# Side-chain swaps in a minibinder for a PhnB-like protein

The target is a bacterial PhnB-like domain-containing protein.

Target sequence: MTVKSRISTCLWFDDDGEAAANFYVSLFPCSRIVSVTRYGDGALMPKGTAMLTRFELDGASLAALNGGPHFKLTEAASLVALCDTQAEIDRLWSALTANGGAPSRCGWLKDRFGLSWQIIPSMLDEAMADPARAARVMSAVMQMSKIDLAAIEHAAKG

Starting binder sequence: RSSEEEDRERAQRIFREAARELEKFPSREEARREFLRVLSELLKEVKDPFVYAFMLRFYTRLL

A model of the two together, with the target as the first chain:
Amino acid sequence: MTVKSRISTCLWFDDDGEAAANFYVSLFPCSRIVSVTRYGDGALMPKGTAMLTRFELDGASLAALNGGPHFKLTEAASLVALCDTQAEIDRLWSALTANGGAPSRCGWLKDRFGLSWQIIPSMLDEAMADPARAARVMSAVMQMSKIDLAAIEHAAKG
Amino acid sequence: RSSEEEDRERAQRIFREAARELEKFPSREEARREFLRVLSELLKEVKDPFVYAFMLRFYTRLL
């Protein structure tokens, strides 16, 4: 991007936001930790604990705030990862549901830090162009947790 | 059986049946309108939030 955005997404965590940010940047290309601001003496949390971790995911600006147990992440906000291949879907699904994450239905999951994700194939719009095909694809997805591209392709053919 | 599981199974059946009927429509635009009608009715009844969210994503794309 040639113009820096003046909007970023801030995600609230109890105390594991730095670990969460490091995990997320490890999953996507063009992603990095930008900065970490830490609590000082006499603050809400022990000195040196991360307070705000700013990071980028594929060009998007985010921050992870360790603000204590006041707020919880919910499904009302989610990150959508568009994938071109089953290999990309499988990799992200496995990583995000591991170690205390949980799969849900229709491409949804919640990771071990409580952030909701949708792992969505980039070809869905094309598959949905014809209404009868779209109905067949919808019927197939209703049976899925992780999206299976071969099953979608099979359903689309009728 | 949970109401979410029941919703998912009902939605699957309705979409499968709709697919057969949609192929009979004389134009893509008429089929799109009927598919939107089916989605609209299901969105009023479905209790599973993930099934609802997925259906809603495509409802807005078809408008």
């Amino acid at each position: 991007m040639t113009v820096k955005s003046r909007i970023s997404t801030c995600l609230w965590f109890d105390d594991d936001g730095e670990a969460a940010a490091n995990f997320y940047v490890s999953l996507f290309p063009c992603s990095r930790i930008v900065s970490v601001t830490r609590y000082g003496d006499g603050a809400l949390m022990p000195k040196g604990t991360a307070m705000l971790t700013r990071f980028e995911l594929d060009g998007a600006s985010l921050a992870a705030l360790n603000g204590g147990p006041h707020f919880k992440l919910t499904e009302a906000a989610s990150l959508v990862a568009l994938c071109d291949t089953q290999a990309e879907i499988d990799r992200l699904w496995s990583a995000l549901t591991a170690n205390g994450g949980a799969p849900s239905r229709c491409g949804w999951l919640k990771d071990r830090f409580g952030l909701s994700w949708q792992i969505i194939p980039s070809m869905l719009d094309e598959a949905m162009a014809d209404p009868a095909r779209a109905a067949r694809v919808m019927s197939a997805v209703m049976q899925m947790s992780k999206i299976d591209l071969a099953a979608i392709e099979h359903a689309a053919k009728g | 059986r949970s109401s979410e599981e029941e919703d998912r199974e009902r939605a699957q059946r309705i979409f499968r049946e709709a697919a057969r009927e949609l192929e009979k429509f004389p134009s893509r635009e008429e089929a799109r309108r009927e598919f939107l009608r089916v989605l609209s009715e299901l969105l009023k009844e479905v209790k599973d939030p993930f099934v609802y969210a997925f259906m809603l994503r495509f409802y807005t794309r078809l408008l």

All structures and outcomes here are computed predictions, and none has been tested by experiment.

1. Problem: With the starting binder as the template, what does tyrosine in place of Phe54 in helix 3 do? Solution: Computed binding goes down. The ring keeps target Cys106, Met138, Val141 and Met142 but loses Leu124. This nonpolar patch probably accommodates the added hydroxyl poorly.

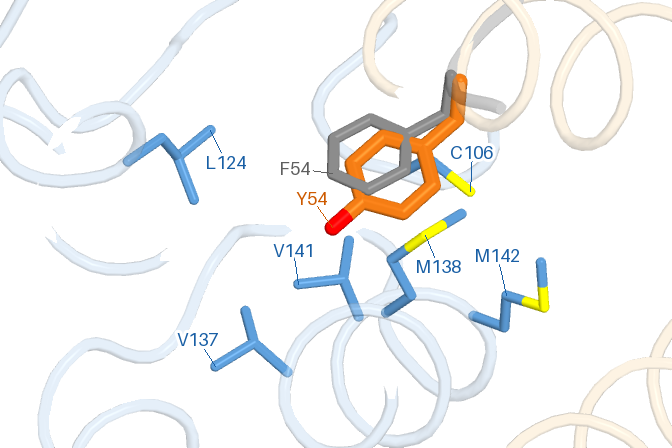
Tyrosine in place of Phe54, with the old side chain gray, the new one orange, and target residues including Cys106, Leu124 and Met142 blue. In every panel, a dashed line is a polar contact in that particular model; the text follows the consensus of the predictions, so the two can differ.

2. Problem: What about valine in place of Ala31 in helix 2, with isoleucine in place of Phe50 in helix 3? Solution: Predicted affinity decreases sharply. In the template, Ala31 meets target Pro131, and Phe50 lies against target Glu75, Ser104, Arg105 and Trp108. The variant cannot be placed reliably on the target, so its contacts are unknown and neither swap can be singled out.

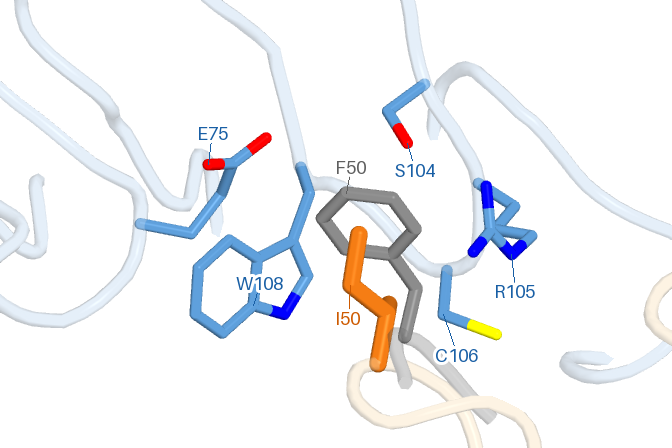
Isoleucine in place of Phe50, with target Glu75, Ser104, Arg105 and Trp108.

3. Problem: How does arginine in place of Ala11 in helix 1 fare? Solution: Computed binding is essentially unchanged. Both residues touch target Met142, and the added charge finds no partner. The template keeps alanine.

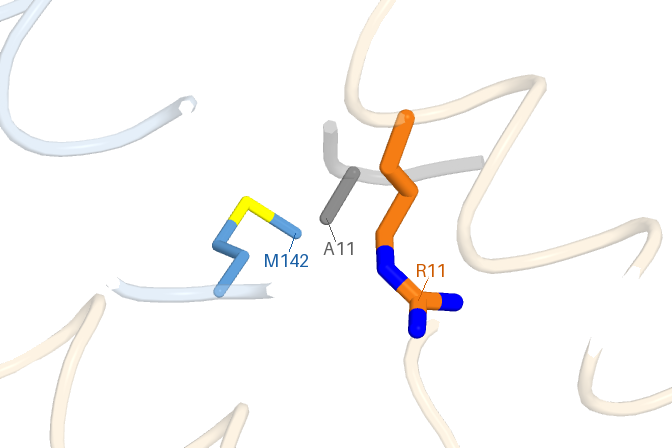
Arginine in place of Ala11, with target Met142.

4. Problem: What follows from valine in place of Leu62 in helix 3? Solution: The swap is expected to reduce affinity. Leucine grazes target Met128, while the shorter valine makes no lasting contact. Binder Gln12 also loses its hydrogen bond to target Gln143, so the cost may be partly indirect.

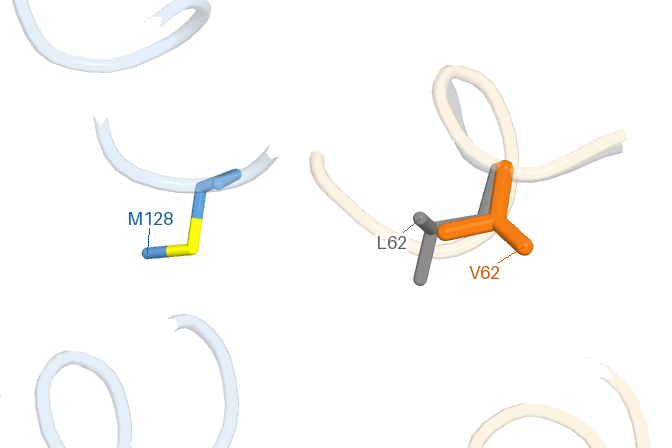
Valine in place of Leu62, with target Met128.

5. Problem: What about methionine in place of Leu22 in helix 1, with lysine in place of Arg28 in helix 2? Solution: This variant is far inferior by the score. Methionine retains leucine's contacts with target Pro131 and Ala132. Arginine rests on that proline, whereas lysine only brushes it and neighboring Asp130. These modest changes do not explain so large a drop.

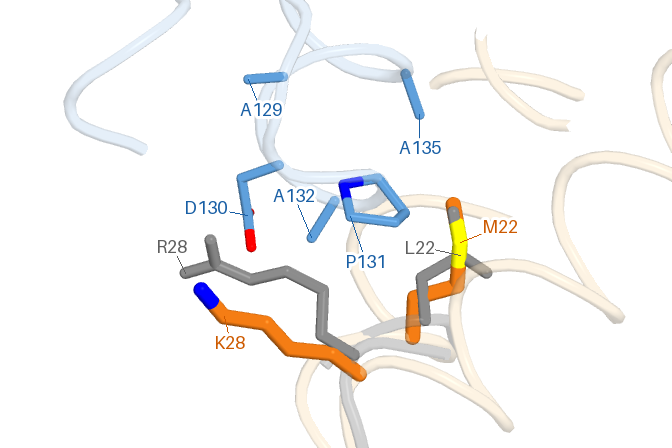
Methionine in place of Leu22 and lysine in place of Arg28, with target Asp130, Pro131 and Ala132.

6. Problem: What does alanine in place of Arg28 do alone? Solution: It is predicted to impair binding. Alanine scarcely reaches target Pro131, suggesting that arginine's long side chain usefully covers the proline ring.

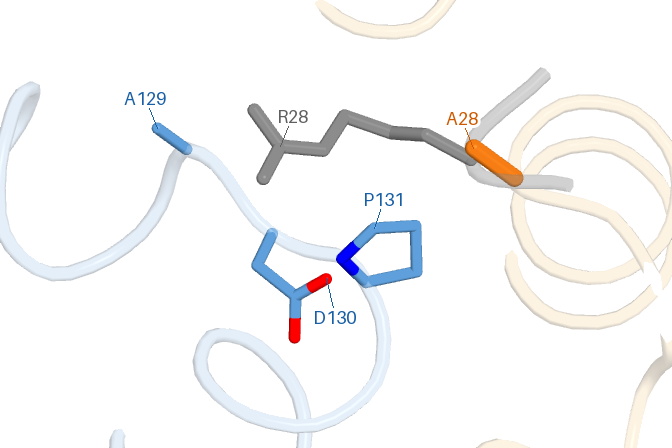
Alanine in place of Arg28, with target Ala129, Asp130 and Pro131.

7. Problem: How does serine in place of Gln12 in helix 1 fare alongside leucine in place of Phe35 in helix 2? Solution: Predicted affinity increases, and both swaps enter the template. Serine keeps glutamine's hydrogen bonds to target Ser139 and Gln143 and adds bonds to the backbone and side chain of Ser139. Leucine keeps target Pro131 but gives up Ala134 and Ala135, while binder Leu39 and Met55 reach target Met138 and Met142, respectively. Smaller residues may let the helices settle closer, though neither swap is tested alone.

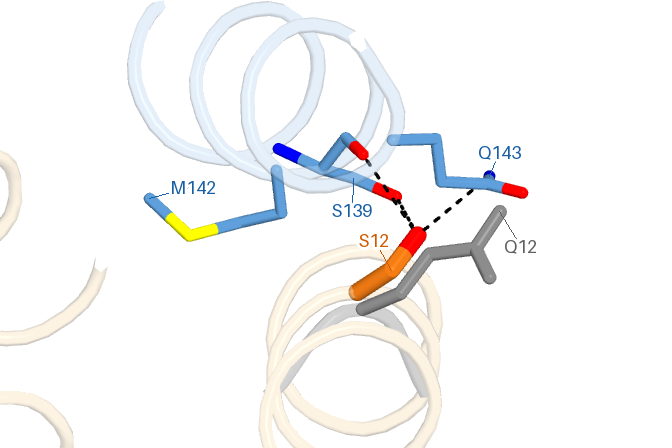
Serine in place of Gln12, with target Ser139, Met142 and Gln143.

8. Problem: What happens with leucine in place of Ala53 in helix 3? Solution: Computed binding goes down steeply. Alanine sits against target Trp108, but leucine has no stable partner, and binder Asp48 no longer lies against target Arg105. The larger side chain probably does not fit and shifts the binder.

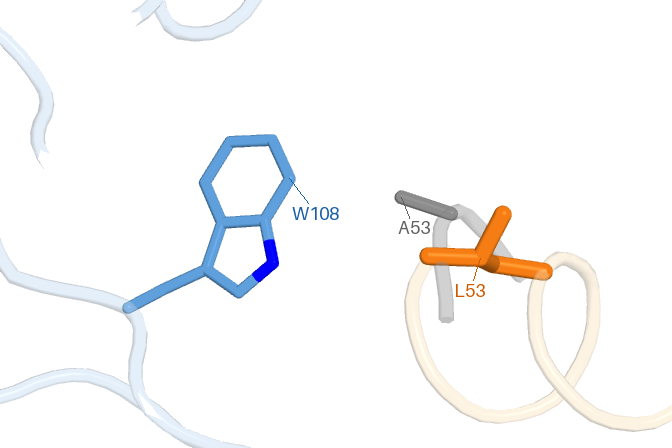
Leucine in place of Ala53, with target Trp108.

9. Problem: What about tryptophan in place of Glu4 in helix 1, with glutamine in place of Asp48 in the loop before helix 3? Solution: The pair is expected to reduce affinity. Tryptophan touches target Arg105 as glutamate does, but glutamine loses aspartate's salt bridge to it. Removing both acids near this positive charge is a plausible cause.

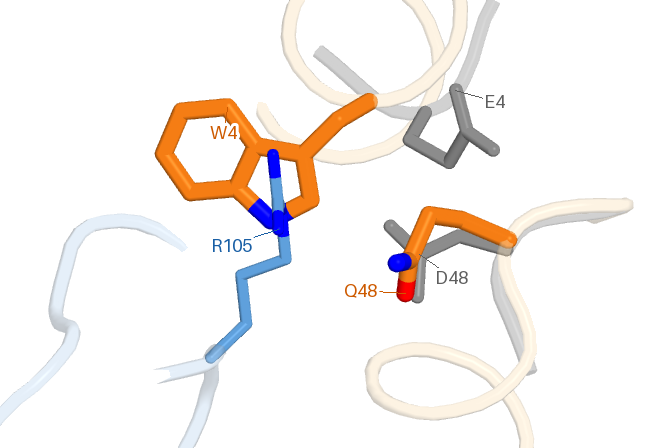
Tryptophan in place of Glu4 and glutamine in place of Asp48, with target Arg105.

10. Problem: What does asparagine in place of Glu23 in helix 1 do? Solution: Predicted affinity decreases. Glutamate forms a salt bridge with target Arg136, while the shorter, neutral asparagine only skims that residue and Ala132. A new bridge from binder Arg28 to target Asp130 apparently does not compensate.

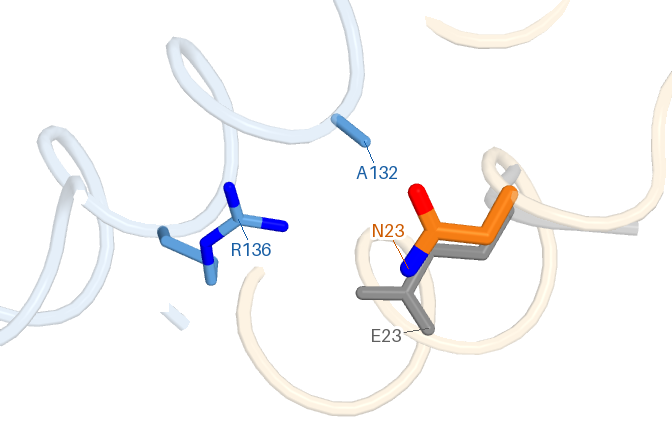
Asparagine in place of Glu23, with target Ala132 and Arg136.

11. Problem: How does tyrosine in place of Arg8 in helix 1 fare with tryptophan in place of Asp48? Solution: Together they are predicted to impair binding severely. Tyrosine removes a like charge near target Arg105 but forfeits a hydrogen bond to the backbone of target Met142. Tryptophan loses the Arg105 salt bridge and holds no steady contact. Either loss could contribute.

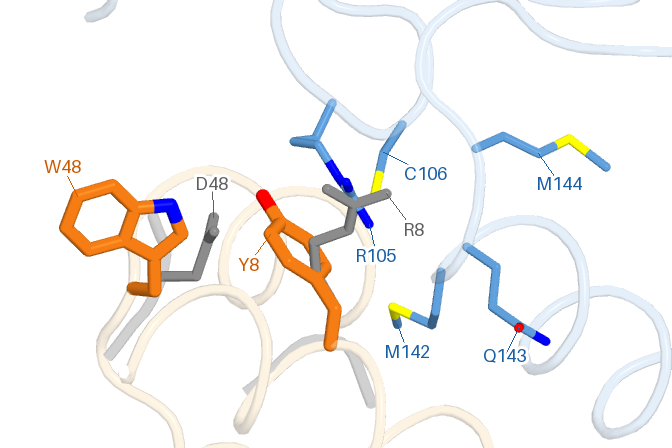
Tyrosine in place of Arg8 and tryptophan in place of Asp48, with target Arg105 and Met142.

12. Problem: What follows from methionine in place of Leu35? Solution: The variant is much inferior by the score. Leucine's contact with target Pro131 gives way to glancing touches there and at Ala135. Binder Leu39 and Met55 also lose target Met138 and Met142, so leucine's branched shape may support the neighboring packing.

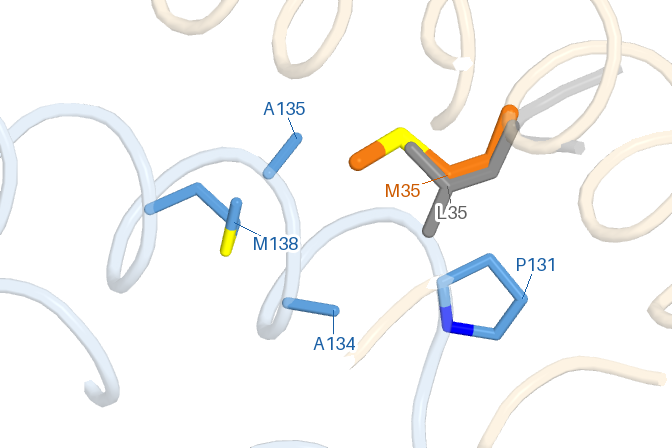
Methionine in place of Leu35, with target Pro131, Ala135 and Met138.

13. Problem: What if proline in place of Glu23 accompanies methionine in place of Leu35? Solution: Computed binding goes down, though less than with methionine alone. Proline trades the salt bridge to target Arg136 for contact with Ala132, and methionine again only grazes target Pro131 and Ala135. The contacts do not clearly explain the milder drop, but losing that bridge seems not always to add a cost.

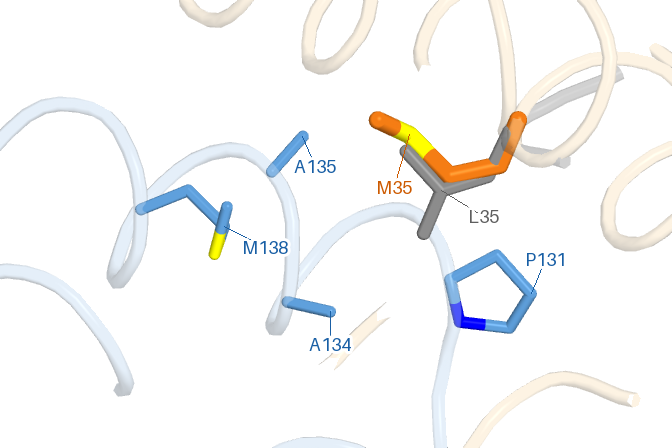
Methionine in place of Leu35, with target Pro131, Ala134, Ala135 and Met138.

14. Problem: What about valine in place of Ser12, with histidine in place of Glu23? Solution: Predicted affinity decreases greatly. Valine still touches target Gln143 but makes none of serine's hydrogen bonds, and histidine loses the bridge to target Arg136. Both polar attachments disappear together, so their shares are unknown.

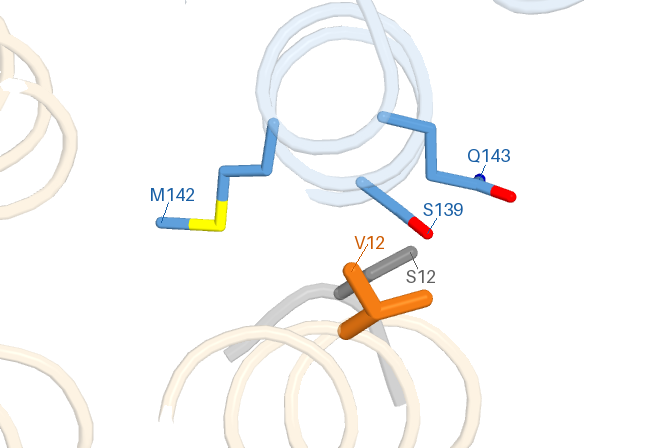
Valine in place of Ser12, with target Ser139, Met142 and Gln143.

15. Problem: What does methionine in place of Phe54 do? Solution: The swap is expected to enhance affinity and joins the template. Methionine keeps target Cys106, Val141 and Met142 while giving up Met138, and binder Phe58 now reaches Val141 and Met142 too. A flexible nonpolar chain may leave that neighboring ring more room.

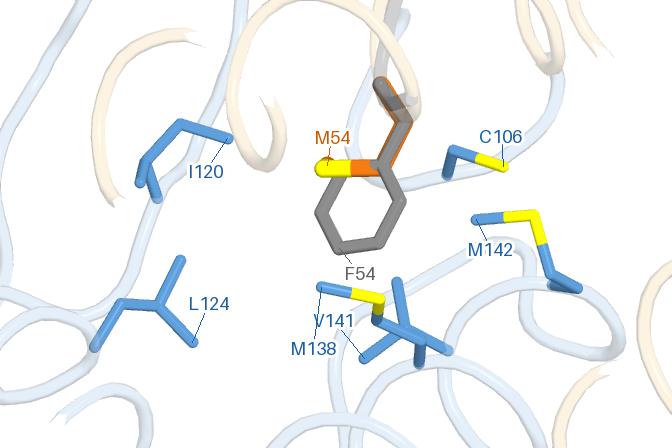
Methionine in place of Phe54, with target Cys106, Met138, Val141 and Met142.

16. Problem: How does histidine in place of Phe50 fare with phenylalanine in place of Met54? Solution: Computed binding falls a long way. Histidine gains a hydrogen bond to target Ser104 but loses Arg105. Phe54 touches target Leu124 and Met138, while binder Phe58 loses the former and binder Leu35 and Leu39 lose the latter. Reversing the previous gain probably explains only part of the drop, suggesting that histidine also costs something.

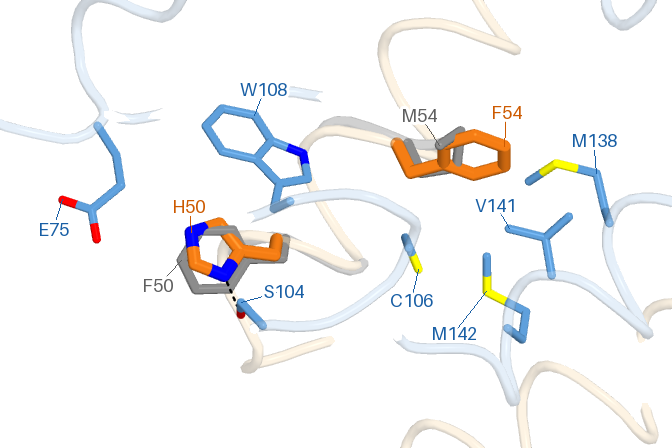
Histidine in place of Phe50 and phenylalanine in place of Met54, with target Ser104, Trp108, Met138 and Met142.

17. Problem: What happens in helix 1 with alanine in place of Arg16 and isoleucine in place of Leu22? Solution: Predicted affinity stays about level, and the template is unchanged. Alanine loses arginine's hydrogen bond to target Ser139, while isoleucine preserves contact with target Pro131 and Ala132. That bond appears dispensable, at least in this pairing.

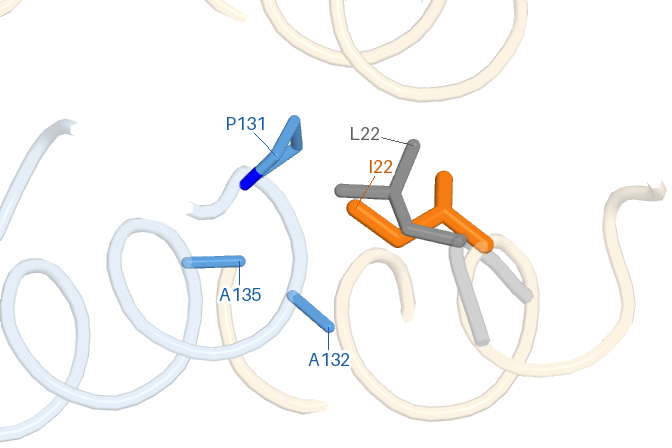
Isoleucine in place of Leu22, with target Pro131, Ala132 and Ala135.

The best design is variant 15, far superior to the start by the score. It carries serine in place of Gln12, leucine in place of Phe35 and methionine in place of Phe54.

Final binder sequence: RSSEEEDRERASRIFREAARELEKFPSREEARRELLRVLSELLKEVKDPFVYAMMLRFYTRLL

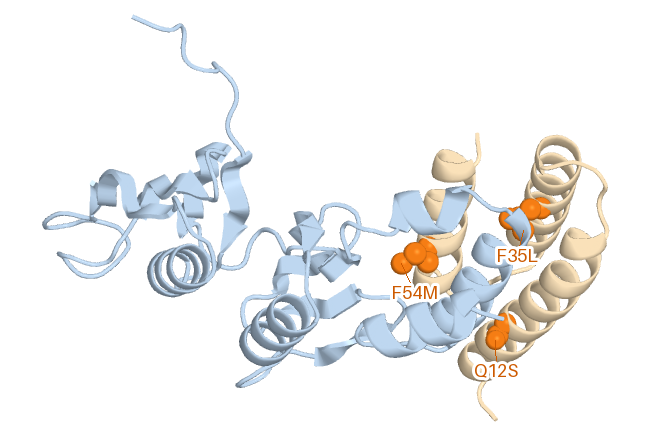
The final complex, with the target pale blue, the binder pale orange and the side chains that differ from the start as orange spheres.

The predictions favor a binder that covers target Met138, Val141 and Met142 with nonpolar side chains, here Phe15, Leu39, Met54, Met55 and Phe58. At binder position 54, methionine is preferred to phenylalanine, and phenylalanine to tyrosine. Ser12 and Leu35 are favored as a pair, placing a small hydrogen-bonding residue at target Ser139 and a branched nonpolar one at target Pro131.

Around this core, the predictions favor keeping binder Phe50 and a small Ala53 against target Trp108, Arg28 over target Pro131, and Leu62 near target Met128. Acids appear to suit the target's arginines, with binder Glu4 and Asp48 at Arg105 and binder Glu23 at Arg136, although the evidence comes from paired swaps for the first site and is mixed for the second. The clearest single swaps to avoid are leucine at binder position 53 and methionine at 35.